The target is the flagellar protein FliJ from Marinobacter, or possibly one domain of it. The binding site lies along two helical stretches and the loop between them, where aromatic and aliphatic side chains are interspersed with charged and polar ones. The binder is a 68-residue minibinder that meets this surface mainly through its second and third helices. All structures and changes in binding described here are computational predictions, not experimental observations.

Target sequence: MTARSQRLQVVLTLEEQKEQKALDRMNEVRNQWQVEQDRLEELQRYQREYHQQMRGQQQGLVSVARLQGWQHFITRLDGLLRDQQTRVDQAGQKVEVARRQWQEAWERRRGMEKYIETCRQQEQRDRDLAEQKQADEAAARQFSRRR

Starting binder sequence: MVEELEKILEEIIAGIPDPNSFSGPMHRFLLGLLRFAKDTGQFEKYKDAFAEPVAKERAQAEKEAAAQ

The predicted pose of the binder on its target:
Amino acid sequence: MTARSQRLQVVLTLEEQKEQKALDRMNEVRNQWQVEQDRLEELQRYQREYHQQMRGQQQGLVSVARLQGWQHFITRLDGLLRDQQTRVDQAGQKVEVARRQWQEAWERRRGMEKYIETCRQQEQRDRDLAEQKQADEAAARQFSRRR
Amino acid sequence: MVEELEKILEEIIAGIPDPNSFSGPMHRFLLGLLRFAKDTGQFEKYKDAFAEPVAKERAQAEKEAAAQ
Repeated sequence: MTARSQRLQVVLTLEEQKEQKALDRMNEVRNQWQVEQDRLEELQRYQREYHQQMRGQQQGLVSVARLQGWQHFITRLDGLLRDQQTRVDQAGQKVEVARRQWQEAWERRRGMEKYIETCRQQEQRDRDLAEQKQADEAAARQFSRRR
Repeated sequence: MVEELEKILEEIIAGIPDPNSFSGPMHRFLLGLLRFAKDTGQFEKYKDAFAEPVAKERAQAEKEAAAQ
């Protein structure tokens, strides 16, 4: 017959595996968020560069018609930039969900560890009590034989 | 098609004499948006919005090359 704390080690191993899966998932979605964030930053960098160039060209080096044509094309693509921001926001929400799931798995694993420690301590107390009883009984038998 | 437009833009950018001029940042921004649309599966939604400026800029680049 195995001790309760020993049987519970199997459960702890399963909780450790769930915690590791949750951690792996959190890291995966954080990497996905980073990809989306990097894309947004790149587009924003290019956008700032062209705006700076447009201000520098206001004094007639590029025709008004050409500037207006580019502004028209960029305006038609505004939806992509807004969509990139939305994708970053959605990916961030997924990171937060995965972080909470990892935290919950961590707490469950930690709680199981504490419960197993409590069981182990009670099992040791029970063994100590049993050993004391055996010593008392053996001493009683020796005393009664002095007759 | 998206790969064809991407290649055209890359060729236009490679041919810009001063990459820090007005034309450089504008084409790099357009290429960046095109690559984003490709990577996210959104190209078809914006196909005409990309194809029109790429065609115009290719024609402009050919016109400028012929003037030399």

Each variant is built on the current lead, initially the starting design, and compared with it. Substitutions always refer to the binder.

## P25L in helix 2

P25L replaces a proline that rests against target E49 and Y50. The variant is level with the current lead by the score and is not retained. Leucine keeps the contact with E49 and trades Y50 for target Q53, while two hydrogen bonds disappear elsewhere. The larger side chain seems to rearrange contacts without net benefit.

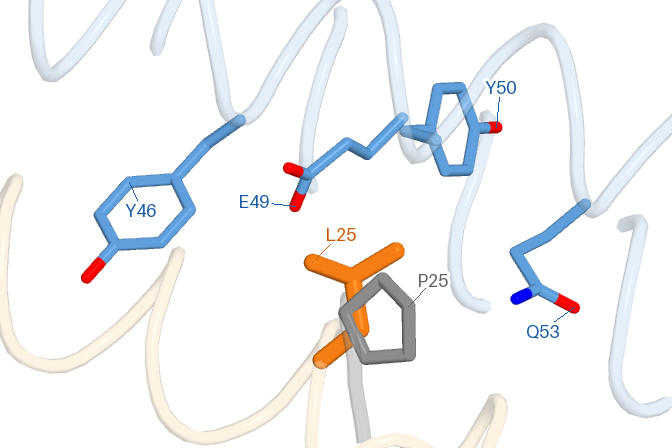
P25L beside target Y46, E49, Y50 and Q53, with the old side chain in gray, the new one in orange and target residues in blue. Here and below, any dashes link polar atoms that lie close in one sampled model; a bond that most other predictions lack is treated as absent in the text.

## T40N in helix 2

Binder T40 lies against target R87, and T40N exchanges it for an amide. By the score, nothing appreciable changes. Asparagine packs against and hydrogen-bonds to target R39, with a backbone hydrogen bond to R87, but binder N20 and P25 lose their contacts. Gains and losses may cancel, and the threonine stays.

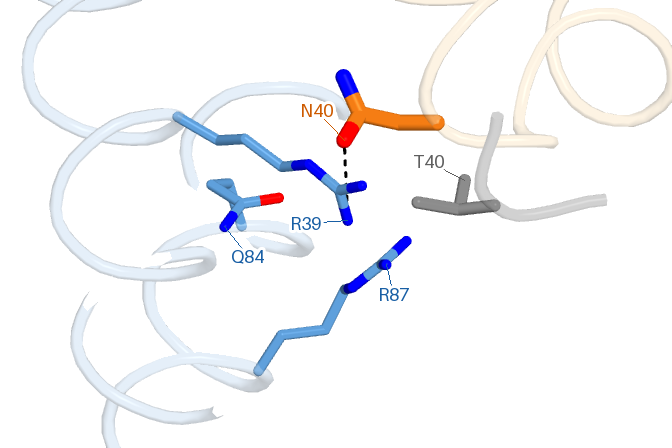
T40N with target R39, Q84 and R87.

## H27Y in helix 2

H27Y puts a larger ring in place of a histidine that touches target W70. The two designs are comparable by the score, so histidine is kept. Tyrosine meets the same tryptophan and finds no further partner, which suggests that the added bulk has little to offer here.

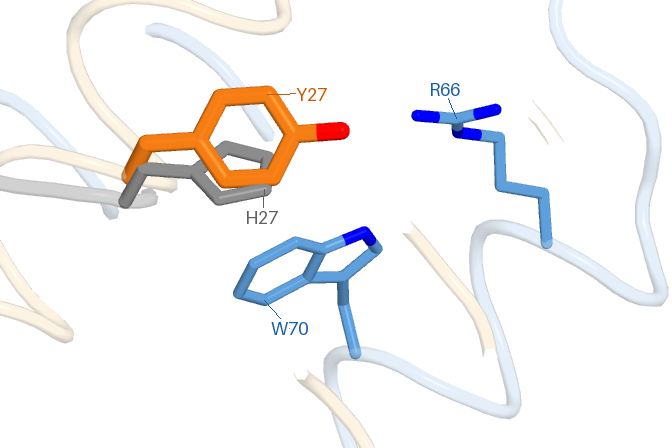
H27Y near target R66 and W70.

## Y46L in helix 3

Binder Y46 covers target L77, G79 and L80, and Y46L substitutes a smaller, branched side chain. This variant is far inferior by the score and is discarded. No reliable binding arrangement is predicted, so its contacts cannot be interpreted. Glycine leaves the surface of a helix open, and a flat ring plausibly covers that patch in a way leucine cannot.

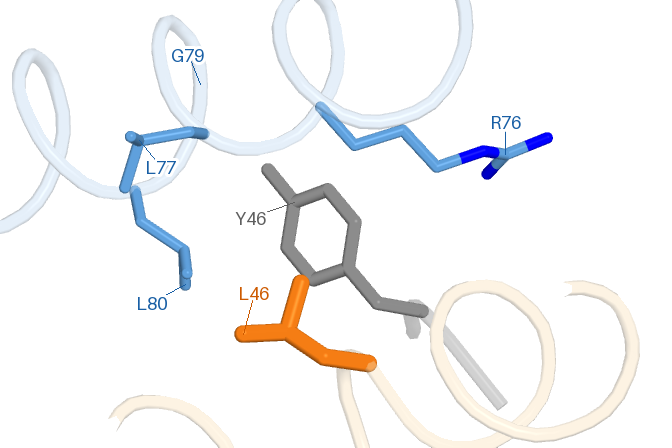
Y46L with target R76, L77, G79 and L80.

## P53Q in helix 3

P53Q replaces a mid-helix proline whose only partner is target F73. The result is far superior by the score and becomes the current lead. Glutamine reaches both W70 and F73 of the target. Binder F22 and S23 also engage target R66, the serine through a hydrogen bond, although N20 and P25 lose contacts. Removing proline restores a backbone NH and may regularize the helix, while the longer side chain probably helps by spanning two aromatic rings.

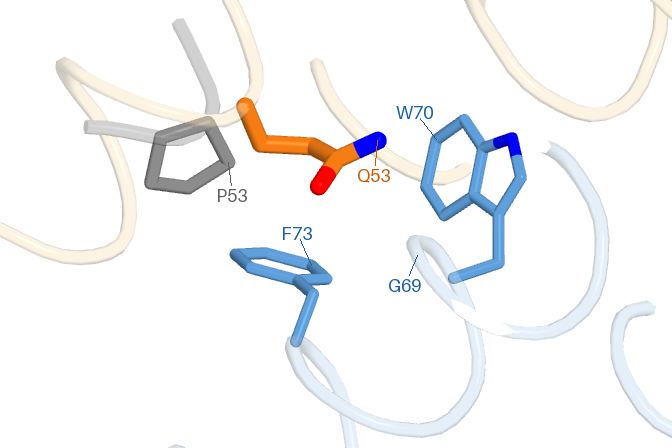
P53Q beside target G69, W70 and F73.

## Q53E in helix 3

The new binder Q53 lies across target W70 and F73, and Q53E gives it a negative charge with little change of shape. The score rates this variant inferior, and glutamine remains. Glutamate touches only F73, and binder F22 and S23 lose hold of target R66. Both residues have a backbone NH, so the side chain evidently matters too: a carboxylate is probably harder than an amide to shield from water against aromatic rings.

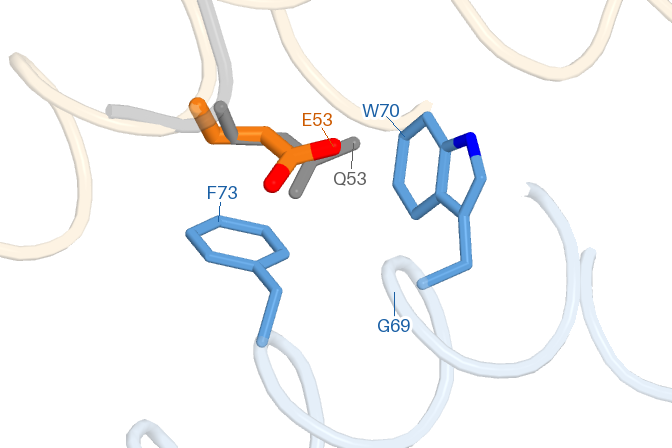
Q53E with target G69, W70 and F73.

## Q42R in helix 3

Q42R lengthens a side chain that packs against target L80 and makes it positive. It ties with the current lead by the score and is set aside. Arginine keeps L80 and hydrogen-bonds to target Q84, but also presses against the like-charged target R87. Binder K45 loses its salt bridge to target D83, so electrostatic costs may offset the new bond.

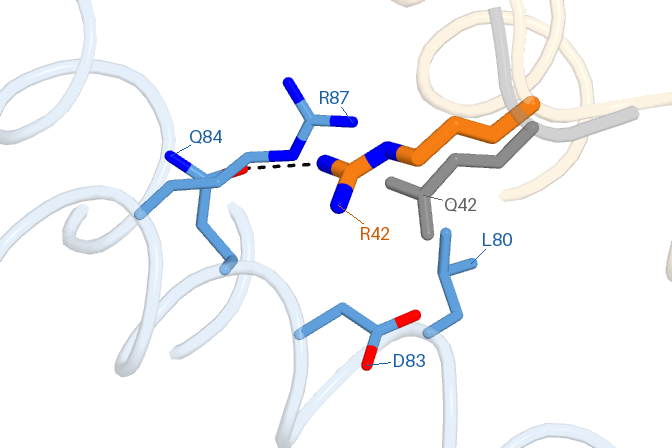
Q42R among target L80, D83, Q84 and R87.

## Y46W in helix 3

In the current lead, binder Y46 packs against target L77, G79 and L80 and hydrogen-bonds to the L80 backbone. Y46W enlarges its ring system. The variant proves inferior by the score and is dropped. Tryptophan covers the same residues but lacks the hydrogen bond. Taken with the much larger penalty for leucine, this suggests that an aromatic face does much of the work and that tyrosine's shape and hydroxyl complete the fit.

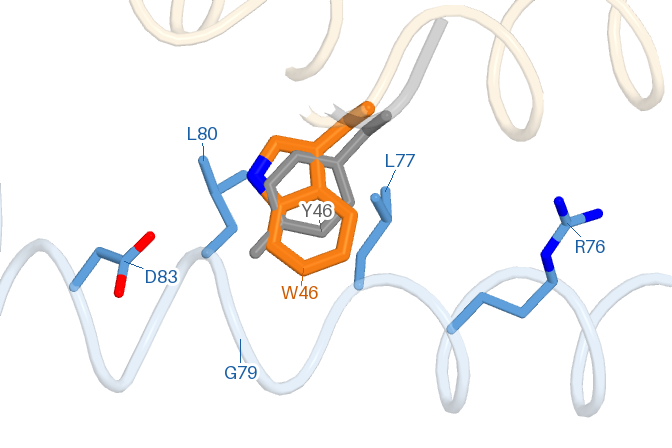
Y46W with target R76, L77, G79, L80 and D83.

## F36Y in helix 2

F36Y adds a hydroxyl to a ring that contacts target R39, L43, L80 and Q84. The score is essentially unmoved, and phenylalanine is retained. Tyrosine preserves the packing and adds a hydrogen bond to Q84. Such a bond may merely replace those that both groups would otherwise make with water.

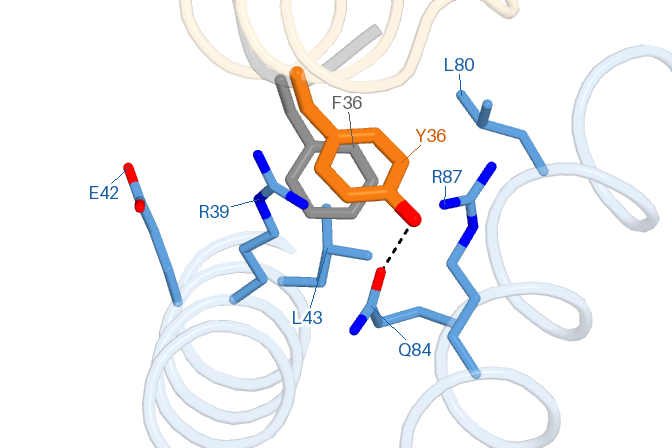
F36Y among target R39, E42, L43, L80, Q84 and R87.

## F50E in helix 3

Binder F50 sits against target F73 and L77, and F50E exchanges its ring for a carboxylate. By the score the variant is inferior by a wide margin, and it goes no further. The prediction yields no dependable placement of the binder. The likely cause is the loss of hydrophobic packing, compounded by a charge facing two nonpolar side chains.

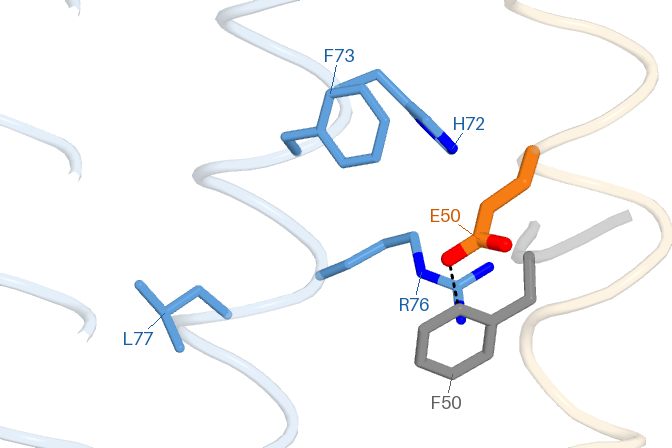
F50E near target H72, F73, R76 and L77.

## F22L in helix 2

Binder F22 nestles near the target's loop, among Q53, M54, V62, R66, L67 and W70. F22L keeps the position hydrophobic but removes the ring. The outcome is inferior by the score, leaving the current lead in place. Leucine reaches only target Q57 and V62, and binder S23 loses its hydrogen bond to R66. It appears too small to fill this pocket.

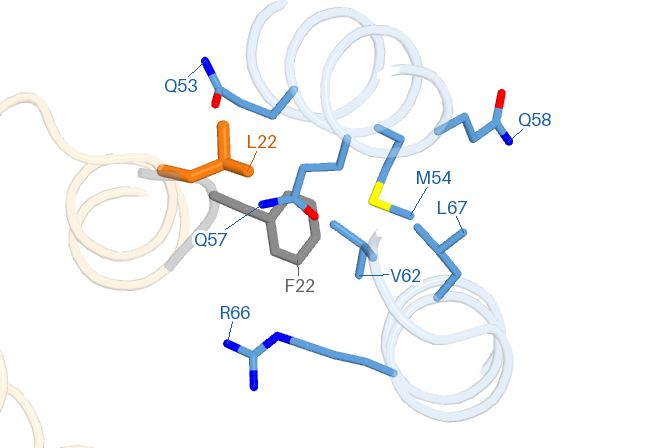
F22L with target Q53, M54, Q57, Q58, V62, R66 and L67.

## F22Y in helix 2

F22Y keeps the ring that lies among target M54, V62, L67, W70 and their neighbors, and adds a hydroxyl at its tip. Here too the score finds the variant inferior, and it is not adopted. Tyrosine only grazes target Q53 and Q57. Aromatic character alone thus seems insufficient, perhaps because the pocket has neither room nor a polar partner for the hydroxyl.

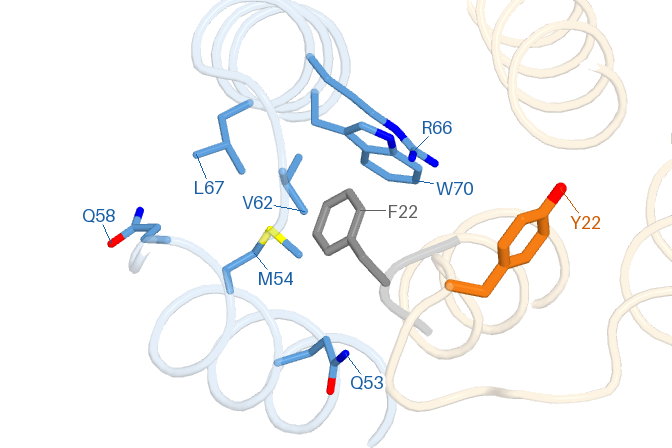
F22Y with target Q53, M54, Q58, V62, R66, L67 and W70.

## F22I in helix 2

F22I places a beta-branched side chain where phenylalanine spans the target pocket from M54 to W70. This design is inferior by the score, so F22 stays. Isoleucine holds only target Q53 and V62, and a new salt bridge from binder R28 to target E49 does not make up the difference. All three replacements lose most of the pocket contacts, implying a need for a large, flat and wholly nonpolar side chain.

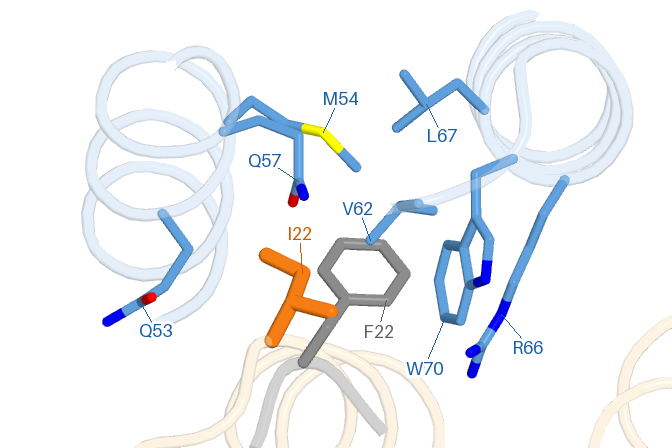
F22I with target Q53, M54, Q57, V62, R66, L67 and W70.

## E52Q in helix 3

Binder E52 forms a salt bridge with target R76, and E52Q neutralizes it. The variant and the current lead are on a par by the score, and glutamate is kept. Glutamine hydrogen-bonds to the same arginine, so a neutral polar partner appears to serve about as well as a charged one.

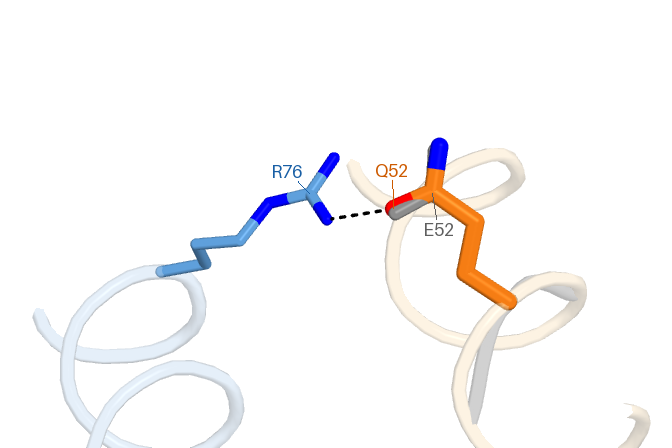
E52Q beside target R76.

## E64Q in helix 3

E64Q removes the charge from a glutamate near the binder's C-terminus that pairs with target R66. The score shows no real difference, and the substitution is not carried forward. Glutamine makes no persistent contact with the target. The salt bridge probably contributes little, as is common for ion pairs near a flexible chain end.

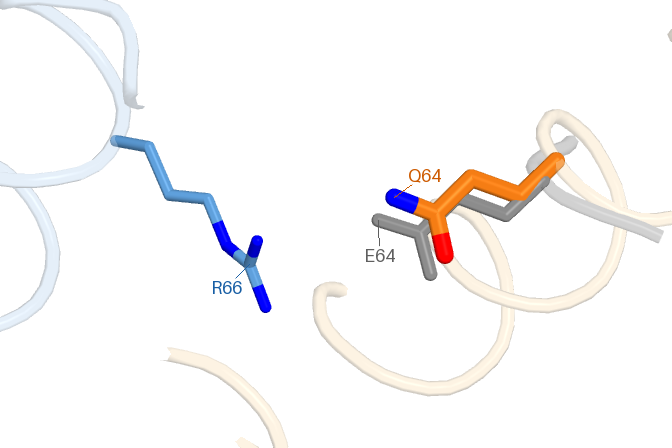
E64Q near target R66.

## F29I in helix 2

Binder F29 contacts target Y46, Y50, W70 and I74, and F29I replaces it with a smaller aliphatic residue. The variant emerges superior by the score and takes over as the current lead. Isoleucine touches only target E49 and Y50, so the contacts do not explain the gain. One possibility is that the ring crowds the interface and the smaller side chain lets the helices settle together.

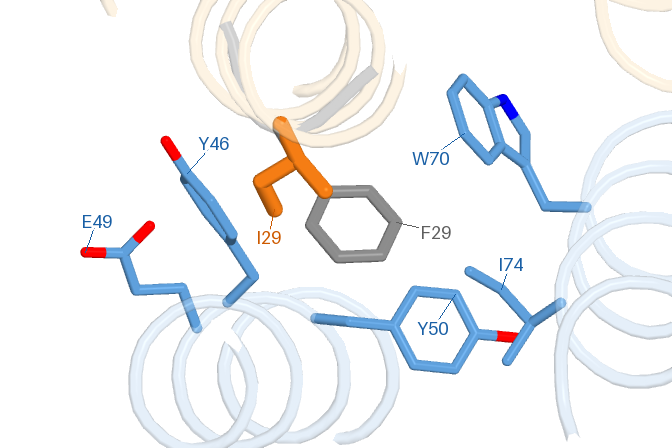
F29I with target Y46, E49, Y50, W70 and I74.

## N20D in the loop before helix 2

N20D introduces a negative charge at a residue that has no lasting target contact in the current lead. The designs are equivalent by the score, and asparagine remains. Aspartate likewise makes no stable contact, which probably accounts for the position's indifference.

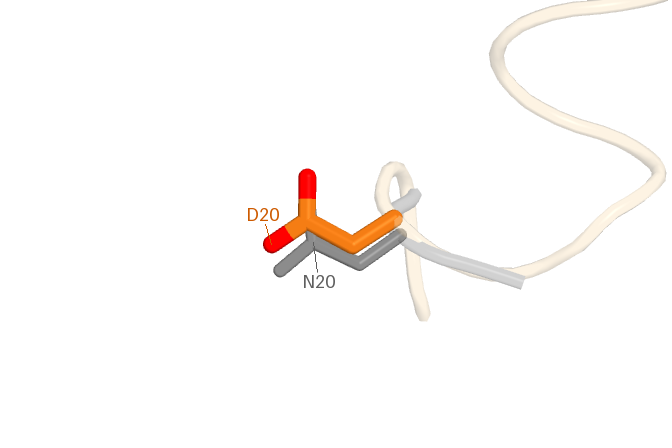
N20D, with no target residue close enough to be drawn.

## The resulting design

The best design overall is P53Q+F29I, which is far superior to the starting design by the score and has a confidently predicted interface.

Final binder sequence: MVEELEKILEEIIAGIPDPNSFSGPMHRILLGLLRFAKDTGQFEKYKDAFAEQVAKERAQAEKEAAAQ

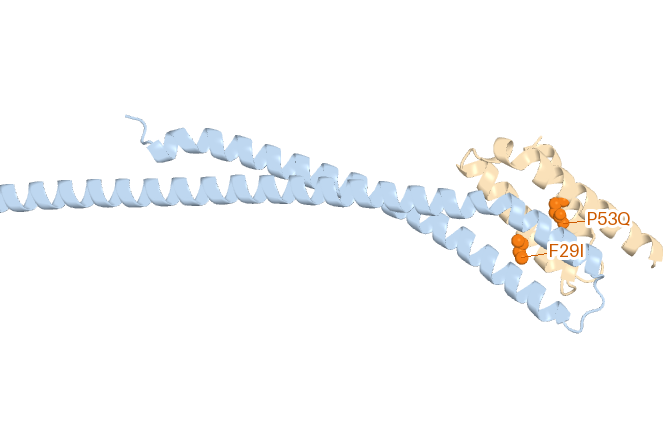
The whole final complex, with the target in pale blue, the binder in pale orange and the side chains that differ from the start as orange spheres.

The predictions favor an interface carried by three binder aromatics. Position 22 calls for phenylalanine in the pocket lined by target M54, V62, L67 and W70. Position 46 prefers tyrosine, lying over target L77, G79 and L80 and hydrogen-bonding to the backbone. Position 50 suits phenylalanine against target F73 and L77, although only glutamate is compared with it. Around these anchors, glutamine is favored over proline or glutamate at binder position 53, facing target W70 and F73, and isoleucine over phenylalanine at position 29, beside target Y50.

Binder positions 20, 25, 27, 36, 40, 42, 52 and 64 tolerate the substitutions tried, and adding a hydrogen bond or removing a salt bridge there barely alters predicted binding. The predictions argue against placing negative charge on the hydrophobic surface around target W70, F73 and L77, against shrinking or enlarging the rings at binder positions 22 and 46, and against keeping the proline in the middle of helix 3.